The target is a phytochelatin synthase family protein from Nostocales, possibly a single domain of it: MSIRVEHFDKPSMTLEAFTREVEAAVCDENDVHILNFNTRIAHENPSLEGGHFSLLADYEPETQEITIADTNPKRYTRFWKCPIGRIYAACVDKDSSSNRSRGMIVLRRKEKVNLAGNGVVHPAEIALNALHSE

The starting nanobody, numbered sequentially along its chain: QVQLVESGGGLVQPGGRLRLSCAASGFTGRIRKSQWYRQSPGTERELVAAIFRAGGIKDYGDSVKGRFTISRDNAKTTVYLEMNSLKPEDTATYYCSATEGPTEYWGRGTQVTVSS

Computed backbone of the complex, before any changes:
């Protein structure tokens, strides 16, 4: 397993670059993309908590909607859709505790990811460890 | 023309097992998402299992976790549902679906009946 951390505070990480990565990702069975985003921006709801991790599950270019597989399906809808521009803005959002933008974490794995947590390491734990190892 | 054909349903006793298959044909692109839904008379369809191409992500409805397994055979474009420890509550028509581009396709369903 290999891990890549991508913060969205670099000039090269534009919406267009993110969209290209997402388009490739939805055809890639090996790589898991964990998005780190501001829930208030993603859900357009200021009463929500700030940061959250969830999985990129799908993207439809014709509608420009990304499908998120939520790591907390008891609190959020298990699969929810968001315009890719809005999720991008939610990932660009600055995390005041780290003074860096949020972003995404890319895992190269052959083992299945199970949102129910059965038999795999939870994606949010993987993401937190990767961010702490910077 | 696009077709999804479910098979493998039938009558089984409680505690038994079945394997459902969903054979896909007529697709010109890659299928990014496949799902199994089920419906009993008088109820709405409920998600049983989903498999996404992205990262091989799988998910399951709460009532079937640990008992059912979704899988995919990319060589044959076939999606499976392995159903173990079946209960009378699992009695339903099971439908597969697959997404290609913006379009979601559905099969006609296969009946699973779990009864003594």
């Amino acid at each position: 397993m290999s891990i890549r951390v991508e913060h969205f505070d670099k000039p090269s990480m534009t919406l267009e670059a993110f969209t290209r990565e997402v388009e490739a990702a939805v055809c890639d069975e090996n790589d898991v993309h964990i998005l780190n985003f501001n829930t208030r921006i993603a859900h357009e709801n200021p009463s929500l908590e700030g940061g959250h991790f969830s999985l990129l599950a799908d993207y439809e270019p014709e509608t420009q909607e990304i499908t998120i597989a939520d790591t907390n399906p008891k609190r959020y809808t298990r699969f929810w859709k968001c315009p890719i521009g809005r999720i991008y803005a939610a990932c660009v959002d600055k995390d005041s505790s780290s003074n860096r933008s949020r972003g995404m974490i890319v895992l190269r794995r052959k083992e299945k990811v199970n949102l129910a947590g059965n038999g795999v390491v939870h994606p949010a734990e993987i993401a937190l460890n990767a961010l702490h190892s910077e | 023309q696009v077709q999804l054909v479910e098979s493998g349903g039938g009558l089984v006793q409680p505690g038994g097992r079945l394997r459902l298959s969903c054979a896909a044909s007529g697709f010109t692109g890659r299928i990014r998402k496949s799902q199994w839904y089920r419906q009993s008379p008088g109820t709405e369809r409920e998600l049983v299992a989903a498999i996404f191409r992205a990262g091989g992500i799988k998910d399951y409805g709460d009532s079937v976790k640990g008992r059912f397994t979704i899988s995919r055979d990319n060589a044959k474009t076939t999606v499976y549902l392995e159903m173990n420890s079946l209960k009378p509550e699992d009695t339903a028509t099971y439908y597969c679906s697959a997404t290609e581009g913006p379009t979601e396709y559905w099969g006609r369903g296969t009946q699973v009946t779990v009864s003594s």

Every structure and binding verdict here comes from prediction, and none has been measured.

How does the binder fare with R32→L + P102→D? In CDR1, R32 touches target V26, forms salt bridges with D58 and E60, and hydrogen-bonds to the Y59 backbone. In CDR3, P102 lies against target E60 and E62. The design is inferior to the start by the score. L32 keeps only a contact with target D58, while D102 pairs with target K81. That new salt bridge probably cannot replace arginine's network on an acidic patch.

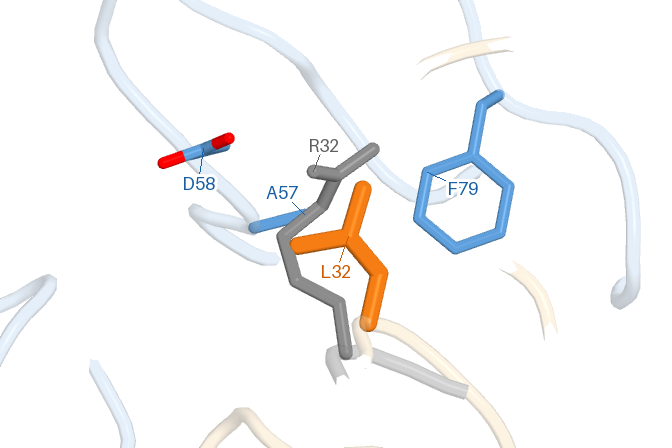
R32→L near target A57, D58 and F79, with the old binder overlaid on the new pose (old side chain gray, new orange, target blue). Dashes in these pictures mark polar contacts in a single prediction; the text follows the consensus of the predictions, so the two can differ.

What follows from A54→V + D59→G + P102→T? In CDR2, A54 rests on target V26 and A57, and D59 touches target F79 and pairs with R78. P102 meets the same two glutamates. Predicted affinity decreases. V54 retains only target V26, G59 hardly reaches F79, and T102 moves to P61. The lost salt bridge may contribute, as may a backbone hydrogen bond lost between binder G55 and target D28.

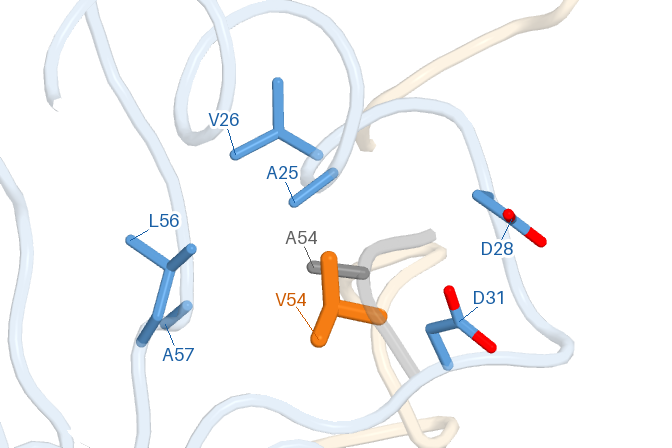
A54→V among target A25, V26, L56 and A57.

Next comes K33→V + K58→L + T99→K, at one position in each CDR. None has a steady target contact, so what happens? This is a predicted gain, and the design becomes the running best. V33 touches target D58, while L58 lies on target K112 and makes backbone hydrogen bonds with V113 and L115. Removing a positive charge near target K112 may let this stretch dock, although binder K99 now sits near the like-charged target K81.

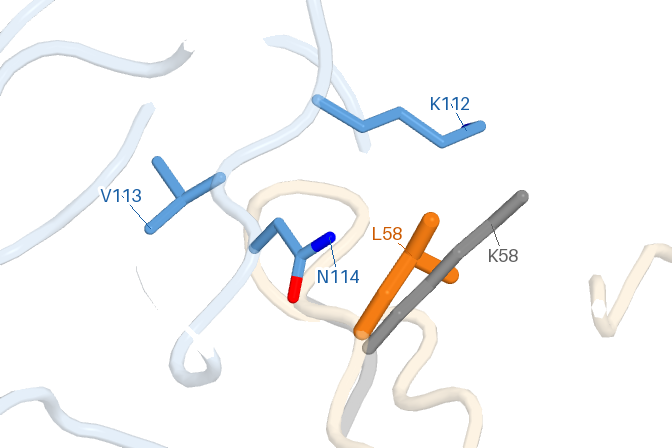
K58→L beside target K112, V113 and N114.

On this new base, what does G55→L + D59→P + G101→S do? G55 makes backbone hydrogen bonds with target D28 and D31, D59 pairs with target R78 and touches F79 and L115, and G101 grazes target E60. The changes are expected to reduce affinity. The pose shifts as L55 reaches target L55, A57 and F79, binder I57 loses target L55, and P59 has no steady contact. The new leucine seems to displace existing packing.

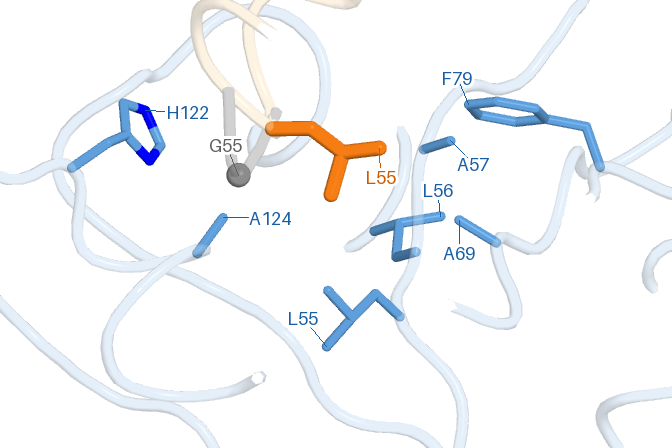
G55→L near target L55, A57 and F79, with the old binder overlaid on the new pose.

How does CDR2 respond to R53→E + G56→P + L58→V? R53 touches target C27 and forms a salt bridge with E29, G56 bonds to that glutamate's backbone, and L58 holds the target's K112–L115 stretch. The set is predicted to be harmless, with about the same score. E53 keeps target C27 but faces E29's like charge, P56 barely makes contact, and V58 meets target N114. New packing of binder L47 and A50 on target F79 may offset the losses.

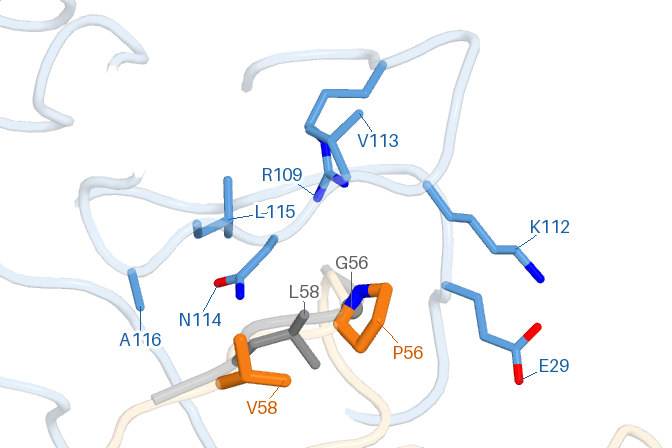
L58→V and G56→P near target E29, K112 and N114.

And R53→Q + A54→V + G55→D? These neighbors contact target V26 to E29, D31 and A57. Predicted affinity is essentially unchanged, so the running best stays. In a shifted pose, Q53 keeps target C27, V54 keeps V26, and D55 only brushes the surface, while binder R30 picks up target C27. Two designs now suggest that the salt bridge from position 53 is dispensable.

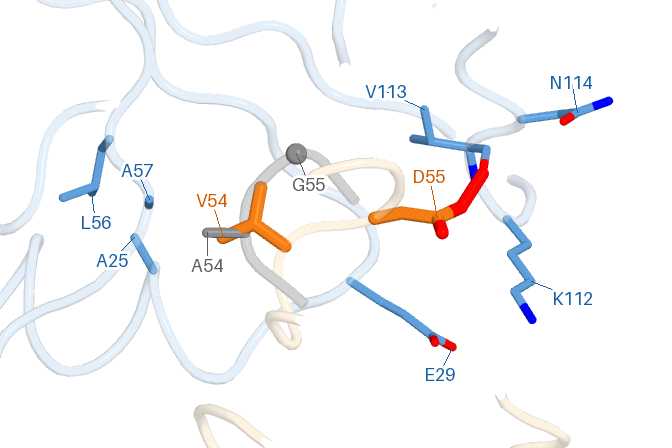
G55→D and A54→V near target E29, A57 and K112, with the old binder overlaid on the new pose.

What is the effect of A54→L + L58→P + K99→T? A54 sits on target V26 and A57, L58 bonds to the backbone of target V113 and L115, and K99 is near target K81. The result is a large predicted loss. The binder takes a different pose, with L54 spread over target V26, E29, L56 and A57, T99 on F79, and P58 scarcely engaged. Proline cannot donate a backbone hydrogen bond, which may matter alongside the added bulk at 54.

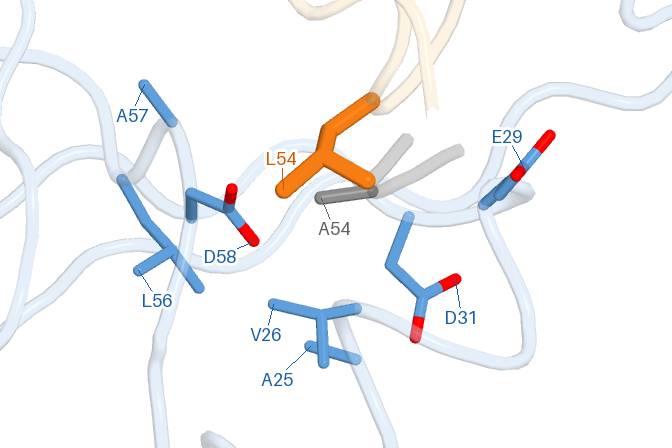
A54→L among target V26, E29, L56 and A57.

Where does G55→A + I57→L lead? G55 bonds to the backbone of target D28 and D31, and I57 touches target L55 and L115. The design is superior by the score and becomes the running best. The pose shifts, placing A55 on target V32 and L57 against target L55, A57, A69 and F79. Leucine branches farther from the backbone than isoleucine and probably fits this hydrophobic strand surface better, outweighing the lost backbone bonds.

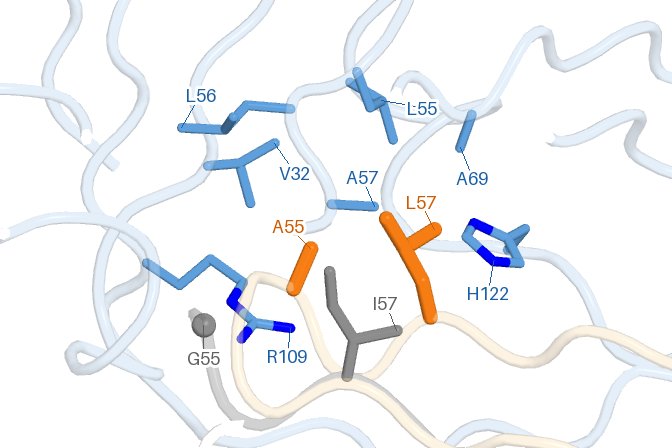
I57→L and G55→A near target V32, L55, A57 and A69.

From there, what does R32→L + F52→Q + D59→M bring? R32 bridges target D58 and E60, F52 covers target A57, D58 and F79, and D59 touches F79 too. Predicted affinity decreases sharply. In a different pose, L32 lies on target D58 and F79, while Q52 and M59 both meet target Y76. Losing a charged anchor and an aromatic one together probably leaves too little to orient the binder.

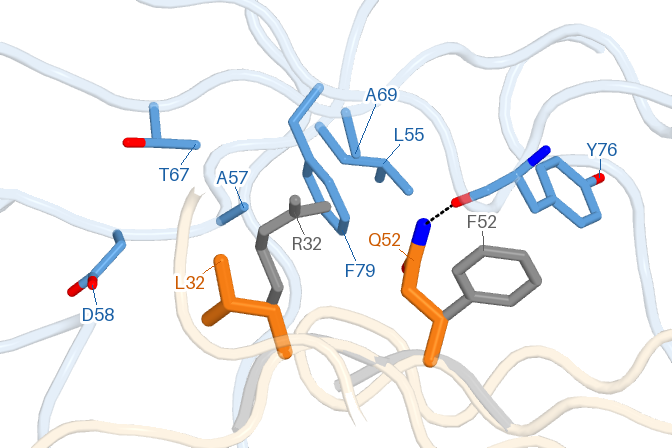
R32→L and F52→Q near target D58, Y76 and F79, with the old binder overlaid on the new pose.

How about R30→Y + F52→N + A55→N? R30 touches target C27 and bonds to its backbone, F52 covers target A57, D58 and F79, and A55 meets target V32. The design is far inferior by the score. No reliable pose emerges, so contacts cannot explain the result, but polar asparagines would plausibly suit the largely nonpolar surface poorly.

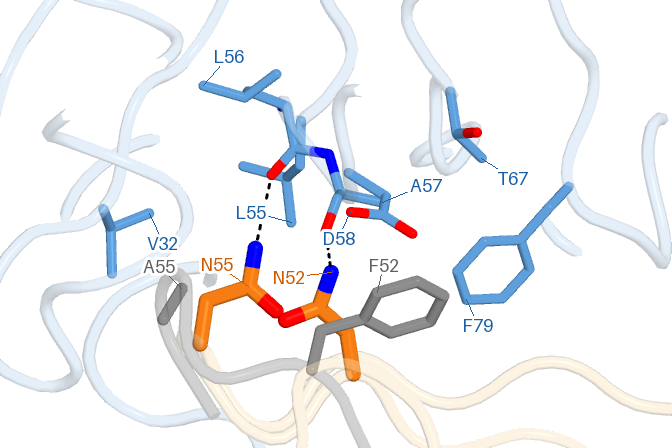
F52→N and A55→N with target V32, A57, D58 and F79.

What happens with R32→F + A54→V + L58→Y? R32 holds its two salt bridges, A54 touches target A57, and L58 now lies on target A116 and G117. The set is expected to reduce affinity greatly. The model cannot place the binder with confidence. Phenylalanine's inability to pair with carboxylates is a likelier cause than V54, which appeared earlier in a neutral design.

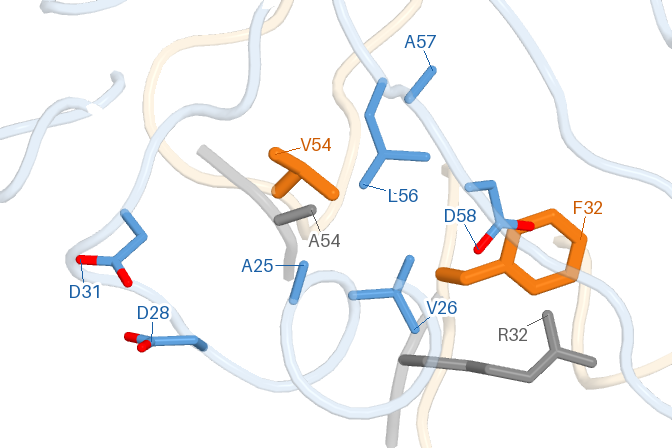
R32→F and A54→V with target V26, A57 and D58.

Consider R32→P + F52→M + A54→L, where the old residues share the area around target A57 and D58. How does it compare? It is predicted to be very harmful. Again the pose is uncertain and no single change can be blamed, though proline forfeits the salt bridges and methionine lacks a flat ring to lay against target F79.

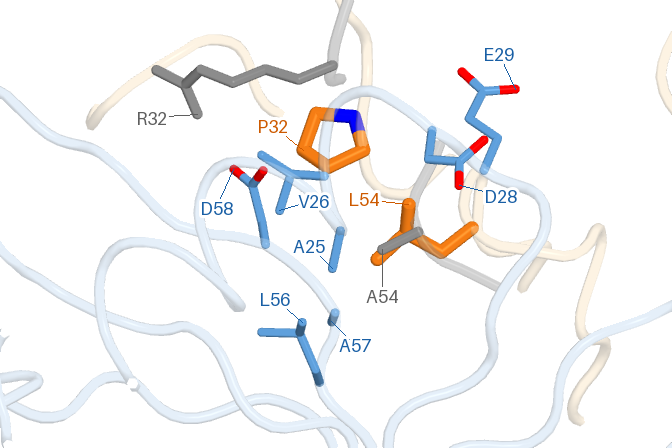
A54→L and R32→P with target V26, L56, A57 and D58.

What comes of R30→P + E100→A + E104→R? R30 contacts target C27, while neither CDR3 glutamate has a steady partner. Predicted affinity increases, and this design is carried forward as the running best. P30 still touches target C27, without the hydrogen bond, and A100 and R104 make no steady contact. The contacts do not explain the gain. Proline may stiffen CDR1, or a less negative CDR3 may suit the acidic target surface.

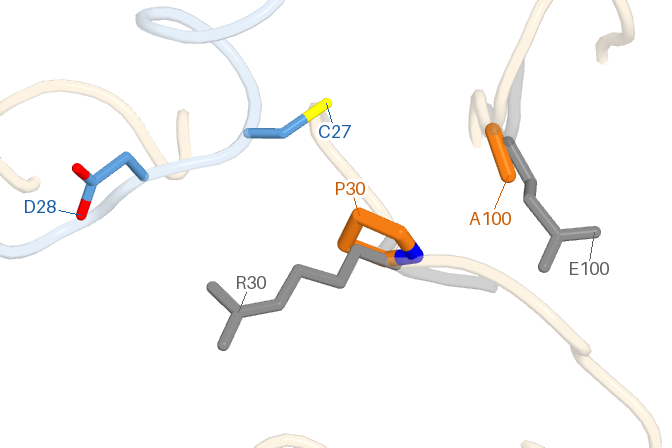
R30→P and E100→A, with target C27 and D28.

How is this version affected by F52→L + R53→D + D59→T? F52 and D59 both touch target F79, and R53 lies on target C27 and E29, bonding to the C27 backbone. The predicted loss is large, and no dependable pose is found. Since glutamate at 53 was tolerated in an earlier design, suspicion falls more on losing the F52 ring, though that change is never tested alone.

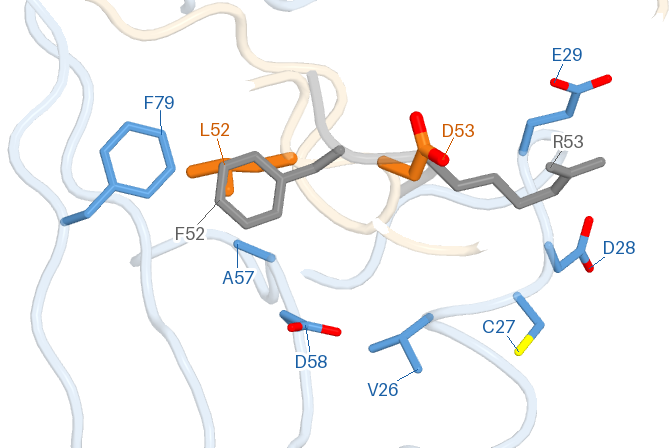
F52→L and R53→D near target C27, E29 and F79, overlaid on the earlier design's pose.

What about R32→Y + A55→T + G56→E? R32 pairs with target D58 and E60, A55 rests on target V32, and G56 skims target N114 and A116. By the score, the design is greatly inferior. The pose shifts, with Y32 on target C27, T55 on target L55, and E56 without a steady partner. Binder P30, V33 and R53 also lose contacts, suggesting that arginine helps hold both loops in place.

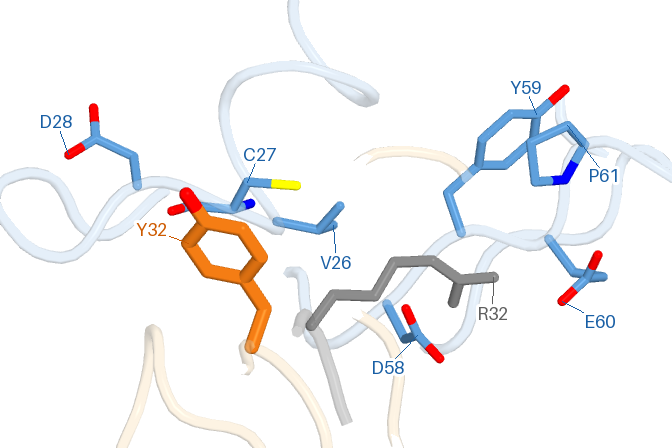
R32→Y near target C27, D58 and E60.

How does A55→G + L57→I + P102→S turn out? A55 meets target V32, L57 covers target L55, A57, A69 and F79, and P102 only grazes target E60 to E62. Affinity is expected to fall steeply. In a shifted pose, G55 barely reaches target V32 and I57 misses A69, while S102 stays marginal. Binder D59 and D62 form salt bridges with target R78, apparently without compensating. Undoing the earlier pair of changes is the likely cause, though S102 may contribute.

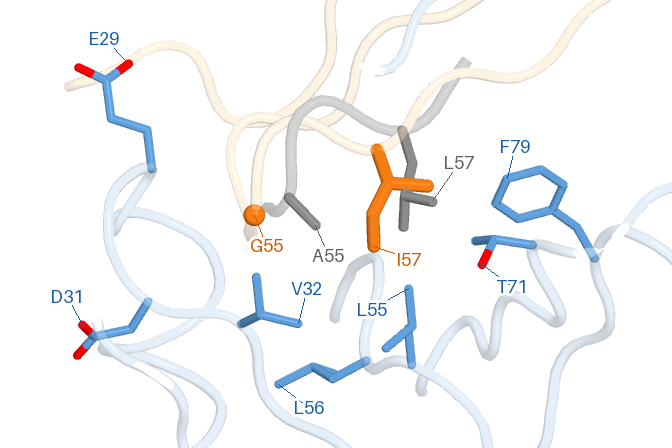
L57→I and A55→G near target V32, L55 and F79.

The best design overall is far superior to the start by the score and has a confidently predicted interface. It carries R30→P + K33→V + G55→A + I57→L + K58→L + T99→K + E100→A + E104→R: QVQLVESGGGLVQPGGRLRLSCAASGFTGPIRVSQWYRQSPGTERELVAAIFRAAGLLDYGDSVKGRFTISRDNAKTTVYLEMNSLKPEDTATYYCSAKAGPTRYWGRGTQVTVSS

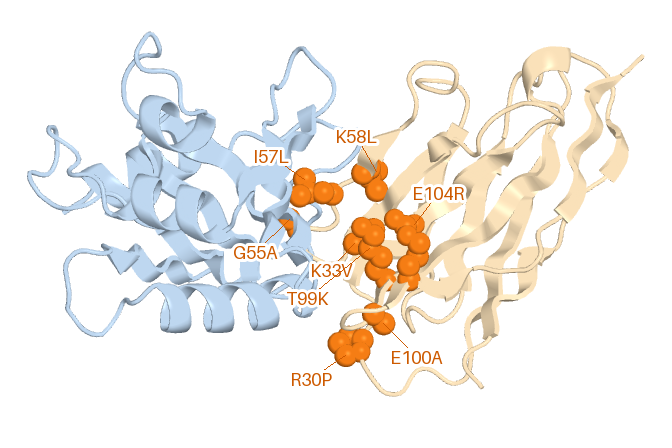
The final complex, with the target pale blue, the binder pale orange and side chains that differ from the start as orange spheres.

The predictions favor a binder that covers the target's hydrophobic strands and offers positive charge to the acidic residues around them. For the packing, they favor phenylalanine at binder position 52 against target A57, D58 and F79, leucine at 57 reaching target L55 and A69, and small alanines at 54 and 55. Binder P30 and V33 add contacts with target C27 and D58. For the charges, they favor arginine at 32 bridging target D58 and E60, supported by binder K99 at target E60 and framework R72 and K76 at target E29. Position 53 appears more forgiving.

Every design that replaces binder R32, F52, D59 or P102 is a predicted loss, as is every one with leucine at 54 or proline or tyrosine at 58. Because changes always come in groups, these individual roles remain inferences. The predictions argue most strongly against giving up the charge at 32 or the ring at 52.